# Designing a minibinder against a bacterial FAD-binding protein

The target is a bacterial FAD-binding PCMH-type domain-containing protein.

Target sequence: MLKKLTRFYYPKTIEEACLHLGNKEQKTVLIAGGTSEVLRSDNSIEALVDLSKVKELCYIRQDSAYIHIGAGTPVQDIYKSKDLKGPSGELLKTAAGKIGSTLLRNSITAAGNLAGLFPWSDLPPVYMALDAEVVCRKGKPKRTVPVQRLIDNRAAQFLAEAEIISEIMIPIYGKGTGVHFAKFAKTSNDYAMISLAIRLTQKSGRIEQARIAVNAITATPTRCREAESVLEGQKATPELFAAAAKKAVSGITVRRDIRASSDYRREVLEVMVRRGLQEAFAKTGK

Starting binder: SPYSEREERRAIRRSYDELRAAAGRGEDDLRRRARELREEFADSEDLQFDVIHLEQIAFYEYMAR

The predicted pose of the binder on its target:
Amino acid sequence: MLKKLTRFYYPKTIEEACLHLGNKEQKTVLIAGGTSEVLRSDNSIEALVDLSKVKELCYIRQDSAYIHIGAGTPVQDIYKSKDLKGPSGELLKTAAGKIGSTLLRNSITAAGNLAGLFPWSDLPPVYMALDAEVVCRKGKPKRTVPVQRLIDNRAAQFLAEAEIISEIMIPIYGKGTGVHFAKFAKTSNDYAMISLAIRLTQKSGRIEQARIAVNAITATPTRCREAESVLEGQKATPELFAAAAKKAVSGITVRRDIRASSDYRREVLEVMVRRGLQEAFAKTGK
Amino acid sequence: SPYSEREERRAIRRSYDELRAAAGRGEDDLRRRARELREEFADSEDLQFDVIHLEQIAFYEYMAR
Repeated sequence: MLKKLTRFYYPKTIEEACLHLGNKEQKTVLIAGGTSEVLRSDNSIEALVDLSKVKELCYIRQDSAYIHIGAGTPVQDIYKSKDLKGPSGELLKTAAGKIGSTLLRNSITAAGNLAGLFPWSDLPPVYMALDAEVVCRKGKPKRTVPVQRLIDNRAAQFLAEAEIISEIMIPIYGKGTGVHFAKFAKTSNDYAMISLAIRLTQKSGRIEQARIAVNAITATPTRCREAESVLEGQKATPELFAAAAKKAVSGITVRRDIRASSDYRREVLEVMVRRGLQEAFAKTGK
Repeated sequence: SPYSEREERRAIRRSYDELRAAAGRGEDDLRRRARELREEFADSEDLQFDVIHLEQIAFYEYMAR
């Protein structure tokens, strides 16, 4: 419980955000900086900072290699973008469209969904499946870091004091790549019990690269590395996908969820992964 | 904003307490109470966004039990 929380800030500039985060007299934390883990363990937090109104952080651009999404970009802008094309665009827009309502999508940002690390966050597994990177800034110096490292190191411990995520960089994938997103919940407005993102890249029927990422069923967004290893280098068959789905389930730690048993959620995940691999592979020829 | 700074701080604390209690009764009660609070704060975009964040925080704390 955040016993001292009394304030939210919605700065309009990076400089304004950094002033709030640097306030030594009021413990202020970035809501998009690993907030969920810090919120669980730190009762001294008095204020939270949301970057969604920082206009210079709200953009979607691409070059020949990457899609560049400003950290403050609303999820609604991702969902409605006419510029997001190809496998990366498909996966991003599909997942964004399954996040709540228009109101919620306007209040959640590209980095907020990533850095918050709530168990029901639907974009983090998408970023992981796409091998996305983040740009982190502390004033002028900046660094580019894989999303996987940000999650593995717990964002609150990884980001230096007054460091922010300024941008998400997403590789552009071409011919031979297929993607799939699936969400298990009562409705699109409900918090996910399972979210799943899949990317397969193949050549001549053999899987060259596989990414299977989950959230909500795990404590943090997780790649199913054992399942990925089963797939890579192999000729795609329904039997291979079934074997990989079993490895995906056995290779993760299923968190407690009072809405459904762990055994039930494991069974659902196995079906989701098996079907998702078949569907993603089918799209590799498009 | 029609709210003073002190009124906003009280609204945040009350909303958080109410959303934690609602989460303890289940996800449906949490979402319903969050919607009611956003309607109460219809004249303040910032308080509506605060409620959205507080709903997620309350649900996270409930799920971590």

Every structure and binding effect here is computed, and none is measured.

## The patch around target Trp120 and Tyr191

Problem: How would you characterise the effect of mutating the binder's arginine 9 to methionine, glutamate 27 to leucine and phenylalanine 59 to histidine?

Solution: Strongly unfavourable for predicted binding, with no reliable pose. Originally, Arg9 hydrogen-bonds to target Thr6, Glu27 pairs with target Arg259, and Phe59 rests against target Trp120, Tyr191 and Arg259. Any of these could matter. The starting design remains the running best.

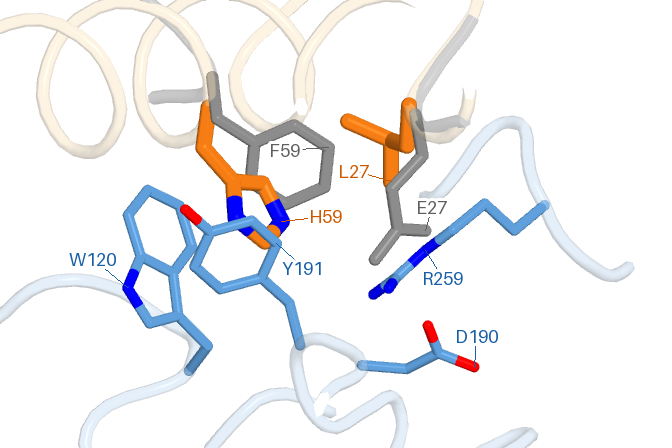
Phenylalanine 59 to histidine and glutamate 27 to leucine, overlaid on the earlier pose near target Trp120, Tyr191 and Arg259 (old side chains gray, new orange, target blue). These views use one predicted model apiece and draw its polar contacts as dashes; the text counts only contacts that most of the models share.

Problem: Where does a candidate with aspartate 46 to serine, isoleucine 57 to valine and tyrosine 60 to phenylalanine land relative to the running best?

Solution: Below it, in the prediction. Val57 and Phe60 keep their predecessors' neighbours, but Ser46 loses the salt bridge to target Lys53 and only grazes target Tyr10. That loss is a plausible cause, though untested alone.

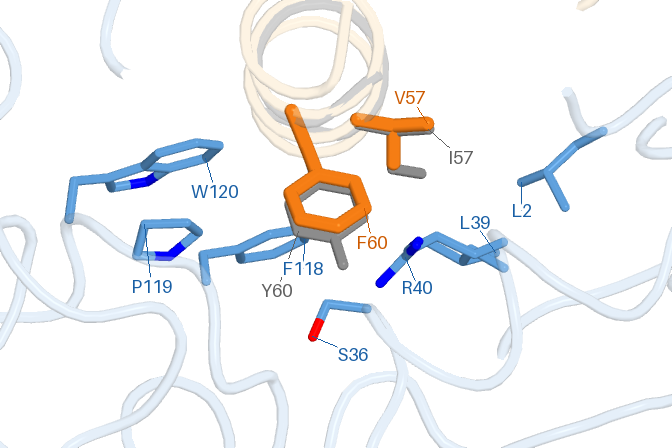
Tyrosine 60 to phenylalanine and isoleucine 57 to valine, with target Leu2, Phe118 and Trp120.

Problem: Do arginine 20 to glutamate, glutamate 27 to arginine and isoleucine 52 to arginine strengthen the binder's hold?

Solution: No, predicted binding gets much weaker. Arg27 pairs with target Asp190, but its position loses target Tyr191 and Arg259, and binder Arg31 loses its own bridge to Asp190. Glu20 largely lets go of target Met1, as Arg52 does of target Leu103 and Ser107.

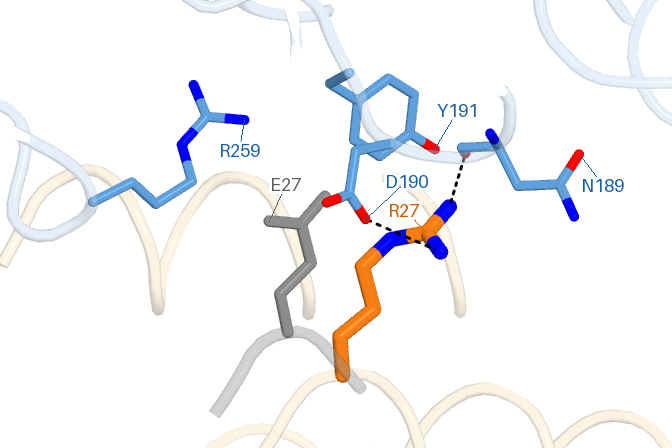
Glutamate 27 to arginine, with target Asp190, Tyr191 and Arg259.

## The target's N-terminal segment and its neighbours

Problem: Can you tell how binding shifts with tyrosine 16 to arginine, glutamate 27 to aspartate and isoleucine 52 to threonine?

Solution: The prediction shifts sharply downward. Arg16 trades aromatic packing against target Met1 and Leu2 for additional backbone hydrogen bonds, while binder Arg13 loses its bonds to that segment, perhaps through competition. Asp27 swaps target Arg259 and Tyr191 for Lys186, and Thr52 swaps target Leu103 for Leu104.

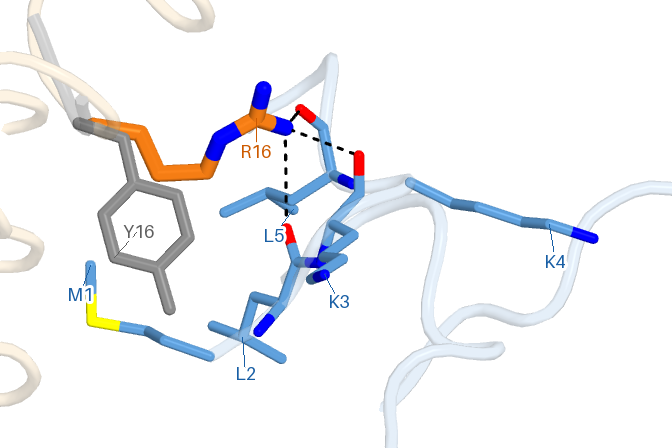
Tyrosine 16 to arginine, beside target Met1 through Leu5.

Problem: Any binding benefit from isoleucine 12 to histidine, tyrosine 16 to valine and aspartate 46 to valine?

Solution: None. They are a large predicted liability, leaving the pose uncertain. Histidine brings polarity where Ile12 meets target Phe8, valine has less reach than Tyr16 toward target Leu2, and Val46 cannot form a salt bridge with target Lys53.

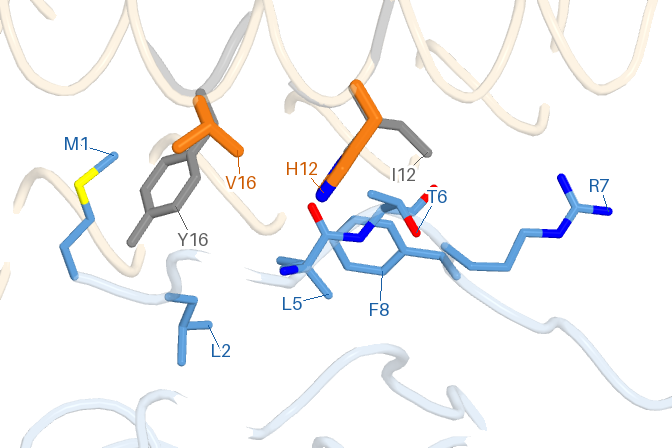
Isoleucine 12 to histidine and tyrosine 16 to valine, overlaid on the earlier pose near target Met1, Leu2 and Phe8.

Problem: What is the effect of arginine 13 to leucine, histidine 53 to isoleucine and methionine 63 to glutamine?

Solution: Very unfavourable, with no dependable binding geometry predicted. Met63 originally touches target Asp257. Arg13 hydrogen-bonds to the backbone of target Leu2 and Leu5, and His53 to target Asp50, bonds that hydrocarbon side chains cannot supply.

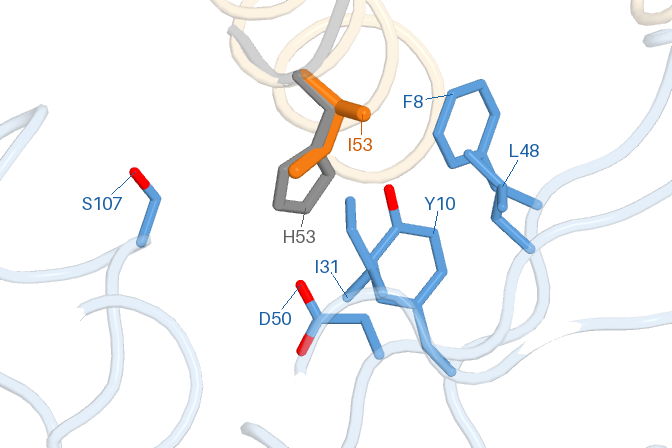
Histidine 53 to isoleucine, overlaid on the earlier pose near target Phe8, Ile31 and Asp50.

Problem: Where do arginine 13 to leucine, tyrosine 60 to leucine and glutamate 61 to glutamine place the candidate?

Solution: Far below the running best in predicted binding. Leu13 still touches target Thr6 but loses the backbone bonds. Leu60 retains target Phe118 and Trp120 while giving up Ser36, Arg40 and Pro119, suggesting that it underfills the site. Position 61 stays peripheral.

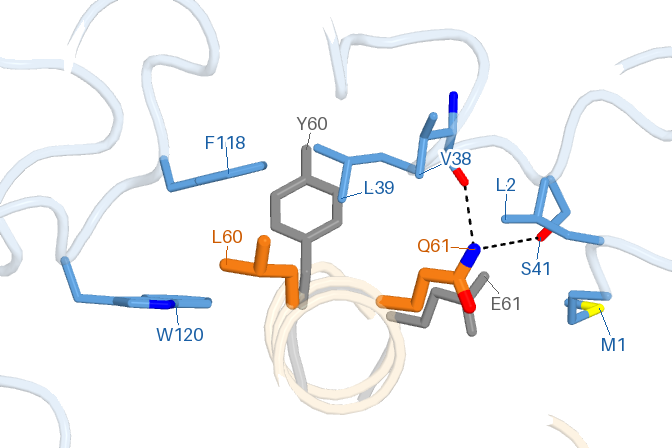
Tyrosine 60 to leucine and glutamate 61 to glutamine, with target Met1, Leu39, Phe118 and Trp120.

## Polar contacts at target Tyr10, Asp190 and Tyr191

Problem: Do glutamate 27 to lysine, aspartate 50 to glutamate and leucine 54 to isoleucine tighten the grip?

Solution: No, predicted binding is far weaker and the placement unreliable. Lys27 reverses the charge that pairs with target Arg259. Binder Asp50 and Leu54 both lie against target Phe8, where extra length or altered branching may fit poorly.

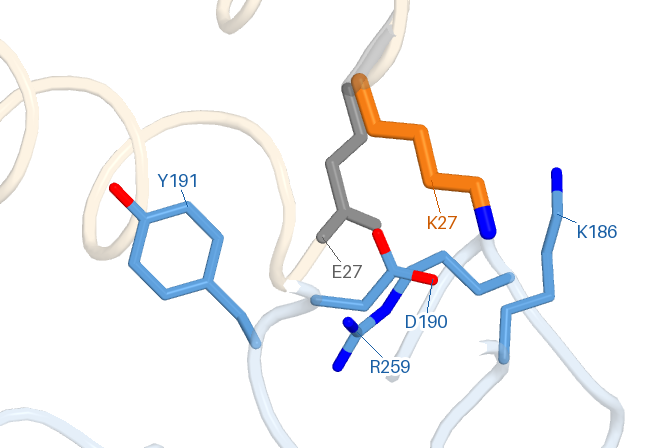
Glutamate 27 to lysine, overlaid on the earlier pose near target Lys186, Asp190, Tyr191 and Arg259.

Problem: Does binding shift with glutamate 27 to aspartate, aspartate 46 to glycine and leucine 54 to arginine?

Solution: It falls steeply in the prediction, and no trustworthy pose emerges. Asp27 shortens the reach toward target Arg259, Gly46 removes the partner of target Lys53, and Arg54 puts charge where leucine covers target Phe8. Their separate costs are unknown.

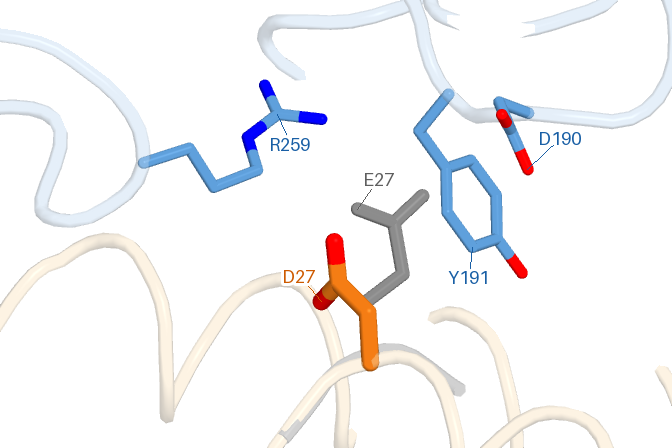
Glutamate 27 to aspartate, overlaid on the earlier pose near target Asp190, Tyr191 and Arg259.

Problem: Any gain from aspartate 17 to phenylalanine, aspartate 50 to histidine and glutamate 55 to asparagine?

Solution: None. The predicted harm is large and the pose doubtful. Asp17 only brushes target Met1, whereas binder Asp50 hydrogen-bonds to target Tyr10 and Glu55 to target Tyr191. Bulkier histidine or shorter asparagine could disturb those bonds.

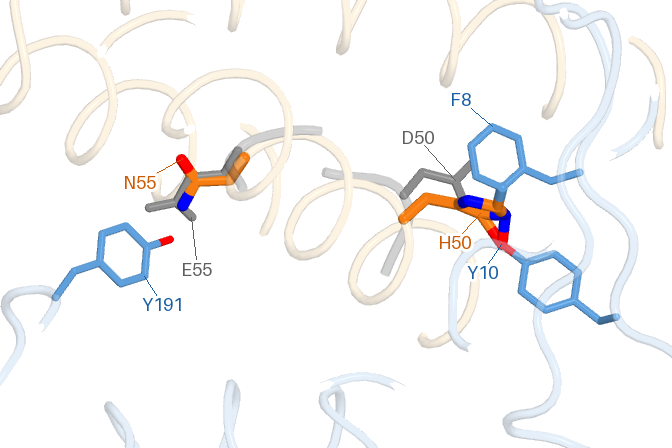
Aspartate 50 to histidine and glutamate 55 to asparagine, with target Phe8, Tyr10 and Tyr191.

Problem: How would you describe the effect of glutamate 55 to arginine alone?

Solution: Predicted binding suffers badly. The hydrogen bond to target Tyr191 disappears, as does the distant one between binder Arg9 and target Thr6. Glutamate can accept a bond from a tyrosine hydroxyl and arginine cannot, which may explain the drop.

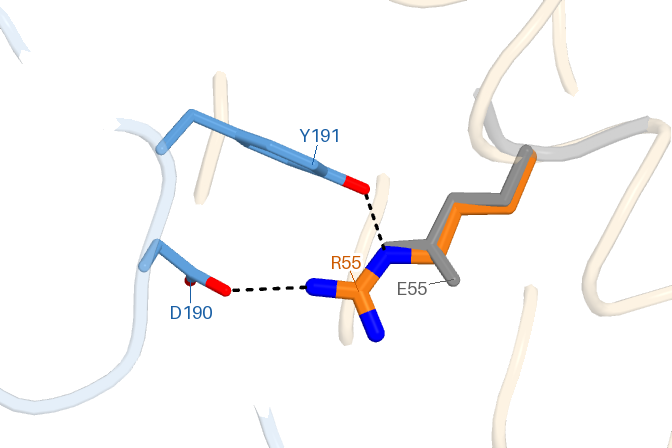
Glutamate 55 to arginine, with target Asp190 and Tyr191.

## The surface around target Phe8

Problem: Where does a candidate with arginine 31 to glutamate, glutamate 45 to aspartate and histidine 53 to tyrosine land?

Solution: Far below the running best, still the starting design, with no credible predicted pose. Glu31 replaces attraction to target Asp190 with like charge, and Asp45 has less reach toward target Lys53. Tyr53 may crowd target Phe8 and Ile31.

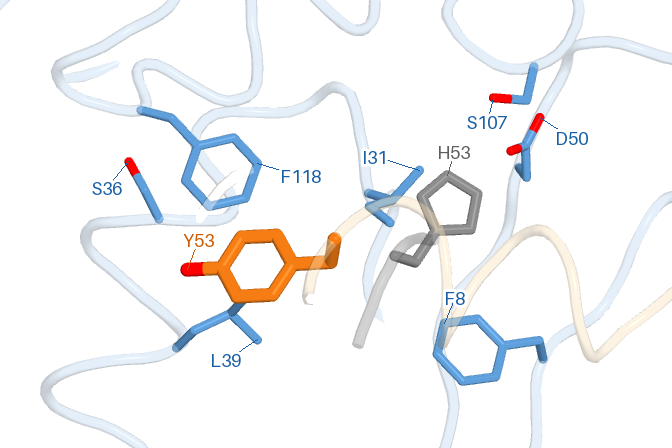
Histidine 53 to tyrosine, overlaid on the earlier pose near target Phe8, Ile31 and Asp50.

Problem: Does aspartate 50 to serine strengthen the binder's hold?

Solution: Yes, it strengthens predicted binding, and this candidate becomes the running best. Ser50 keeps the packing against target Phe8 and the hydrogen bonds to target Tyr10. Binder Asp46 gains a backbone bond to Tyr10, and binder Glu5 a salt bridge to target Arg7. Perhaps a small, neutral side chain seats the helix better, consistent with the poor candidates carrying glutamate or histidine here.

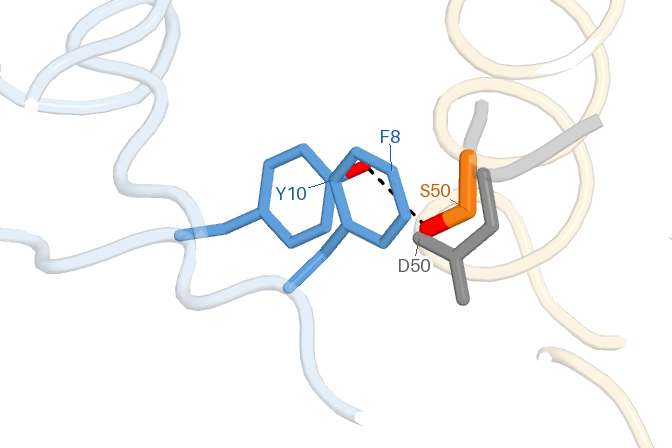
Aspartate 50 to serine, with target Phe8 and Tyr10.

Problem: With Ser50 in place, how does binding shift on mutating isoleucine 12 to valine, phenylalanine 49 to arginine and isoleucine 57 to phenylalanine?

Solution: Predicted binding shifts upward, and all three mutations are kept. Val12 preserves contact with target Thr6 and Phe8. Arg49 still lies against target Tyr10 and Ser107, adding a bond to the latter's backbone. Phe57 extends beyond target Leu2 and Phe118 to Leu5, Phe8 and Leu48, apparently filling a hydrophobic pocket. Elsewhere, binder Arg9 gains bonds to target Tyr9 and Gln26, while binder Tyr16 loses its bond to Leu2. No single mutation can claim the credit.

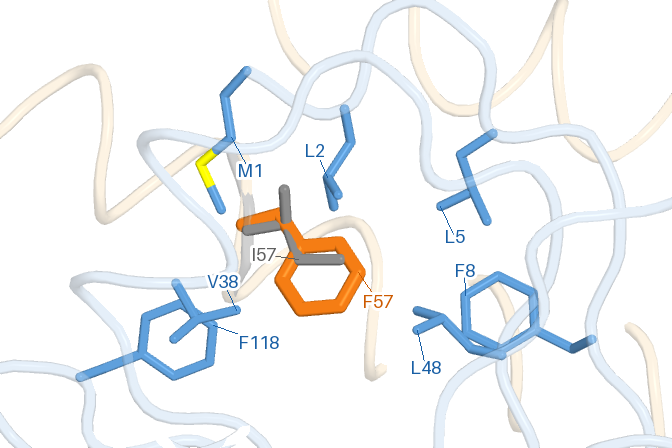
Isoleucine 57 to phenylalanine, with target Leu2, Leu5, Phe8, Leu48 and Phe118.

## What this target wants from a binder

The best design overall carries Val12, Arg49, Ser50 and Phe57. Its interface is confidently modelled, and its predicted binding is far better than the starting binder's.

Final binder: SPYSEREERRAVRRSYDELRAAAGRGEDDLRRRARELREEFADSEDLQRSVIHLEQFAFYEYMAR

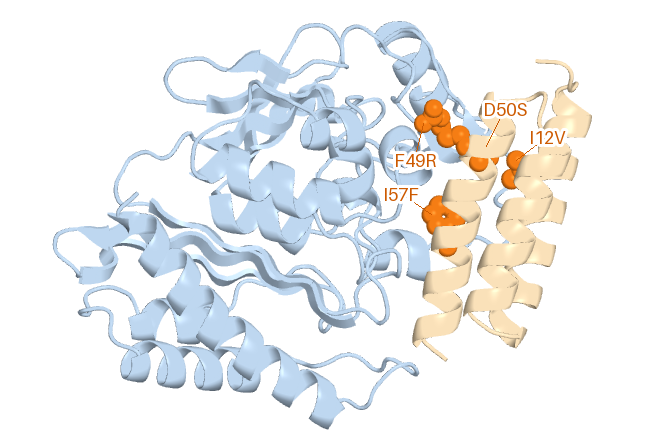
The final complex, with the target pale blue, the binder pale orange and the mutated side chains as orange spheres.

The predictions favor a third helix that covers the target's hydrophobic surface: Leu54 and Phe57 around target Phe8, Phe59 and Tyr60 around target Trp120, and Ile52 against target Leu103. Beside target Tyr10, they favor small, polar serine at position 50.

Around this core, the favored design keeps hydrogen-bonding Arg13, Arg49 and His53, aromatic Tyr16, acidic residues at 45 and 46 facing target Lys53, and Arg31 facing target Asp190. It also keeps Glu27 and Glu55, although neither retains its original bonds in the final model.

The clearest thing to avoid is arginine at 55. Replacing Glu27, enlarging residue 50, or stripping the polar groups from 13 and 46 also looks risky, though that evidence comes only from combined mutations.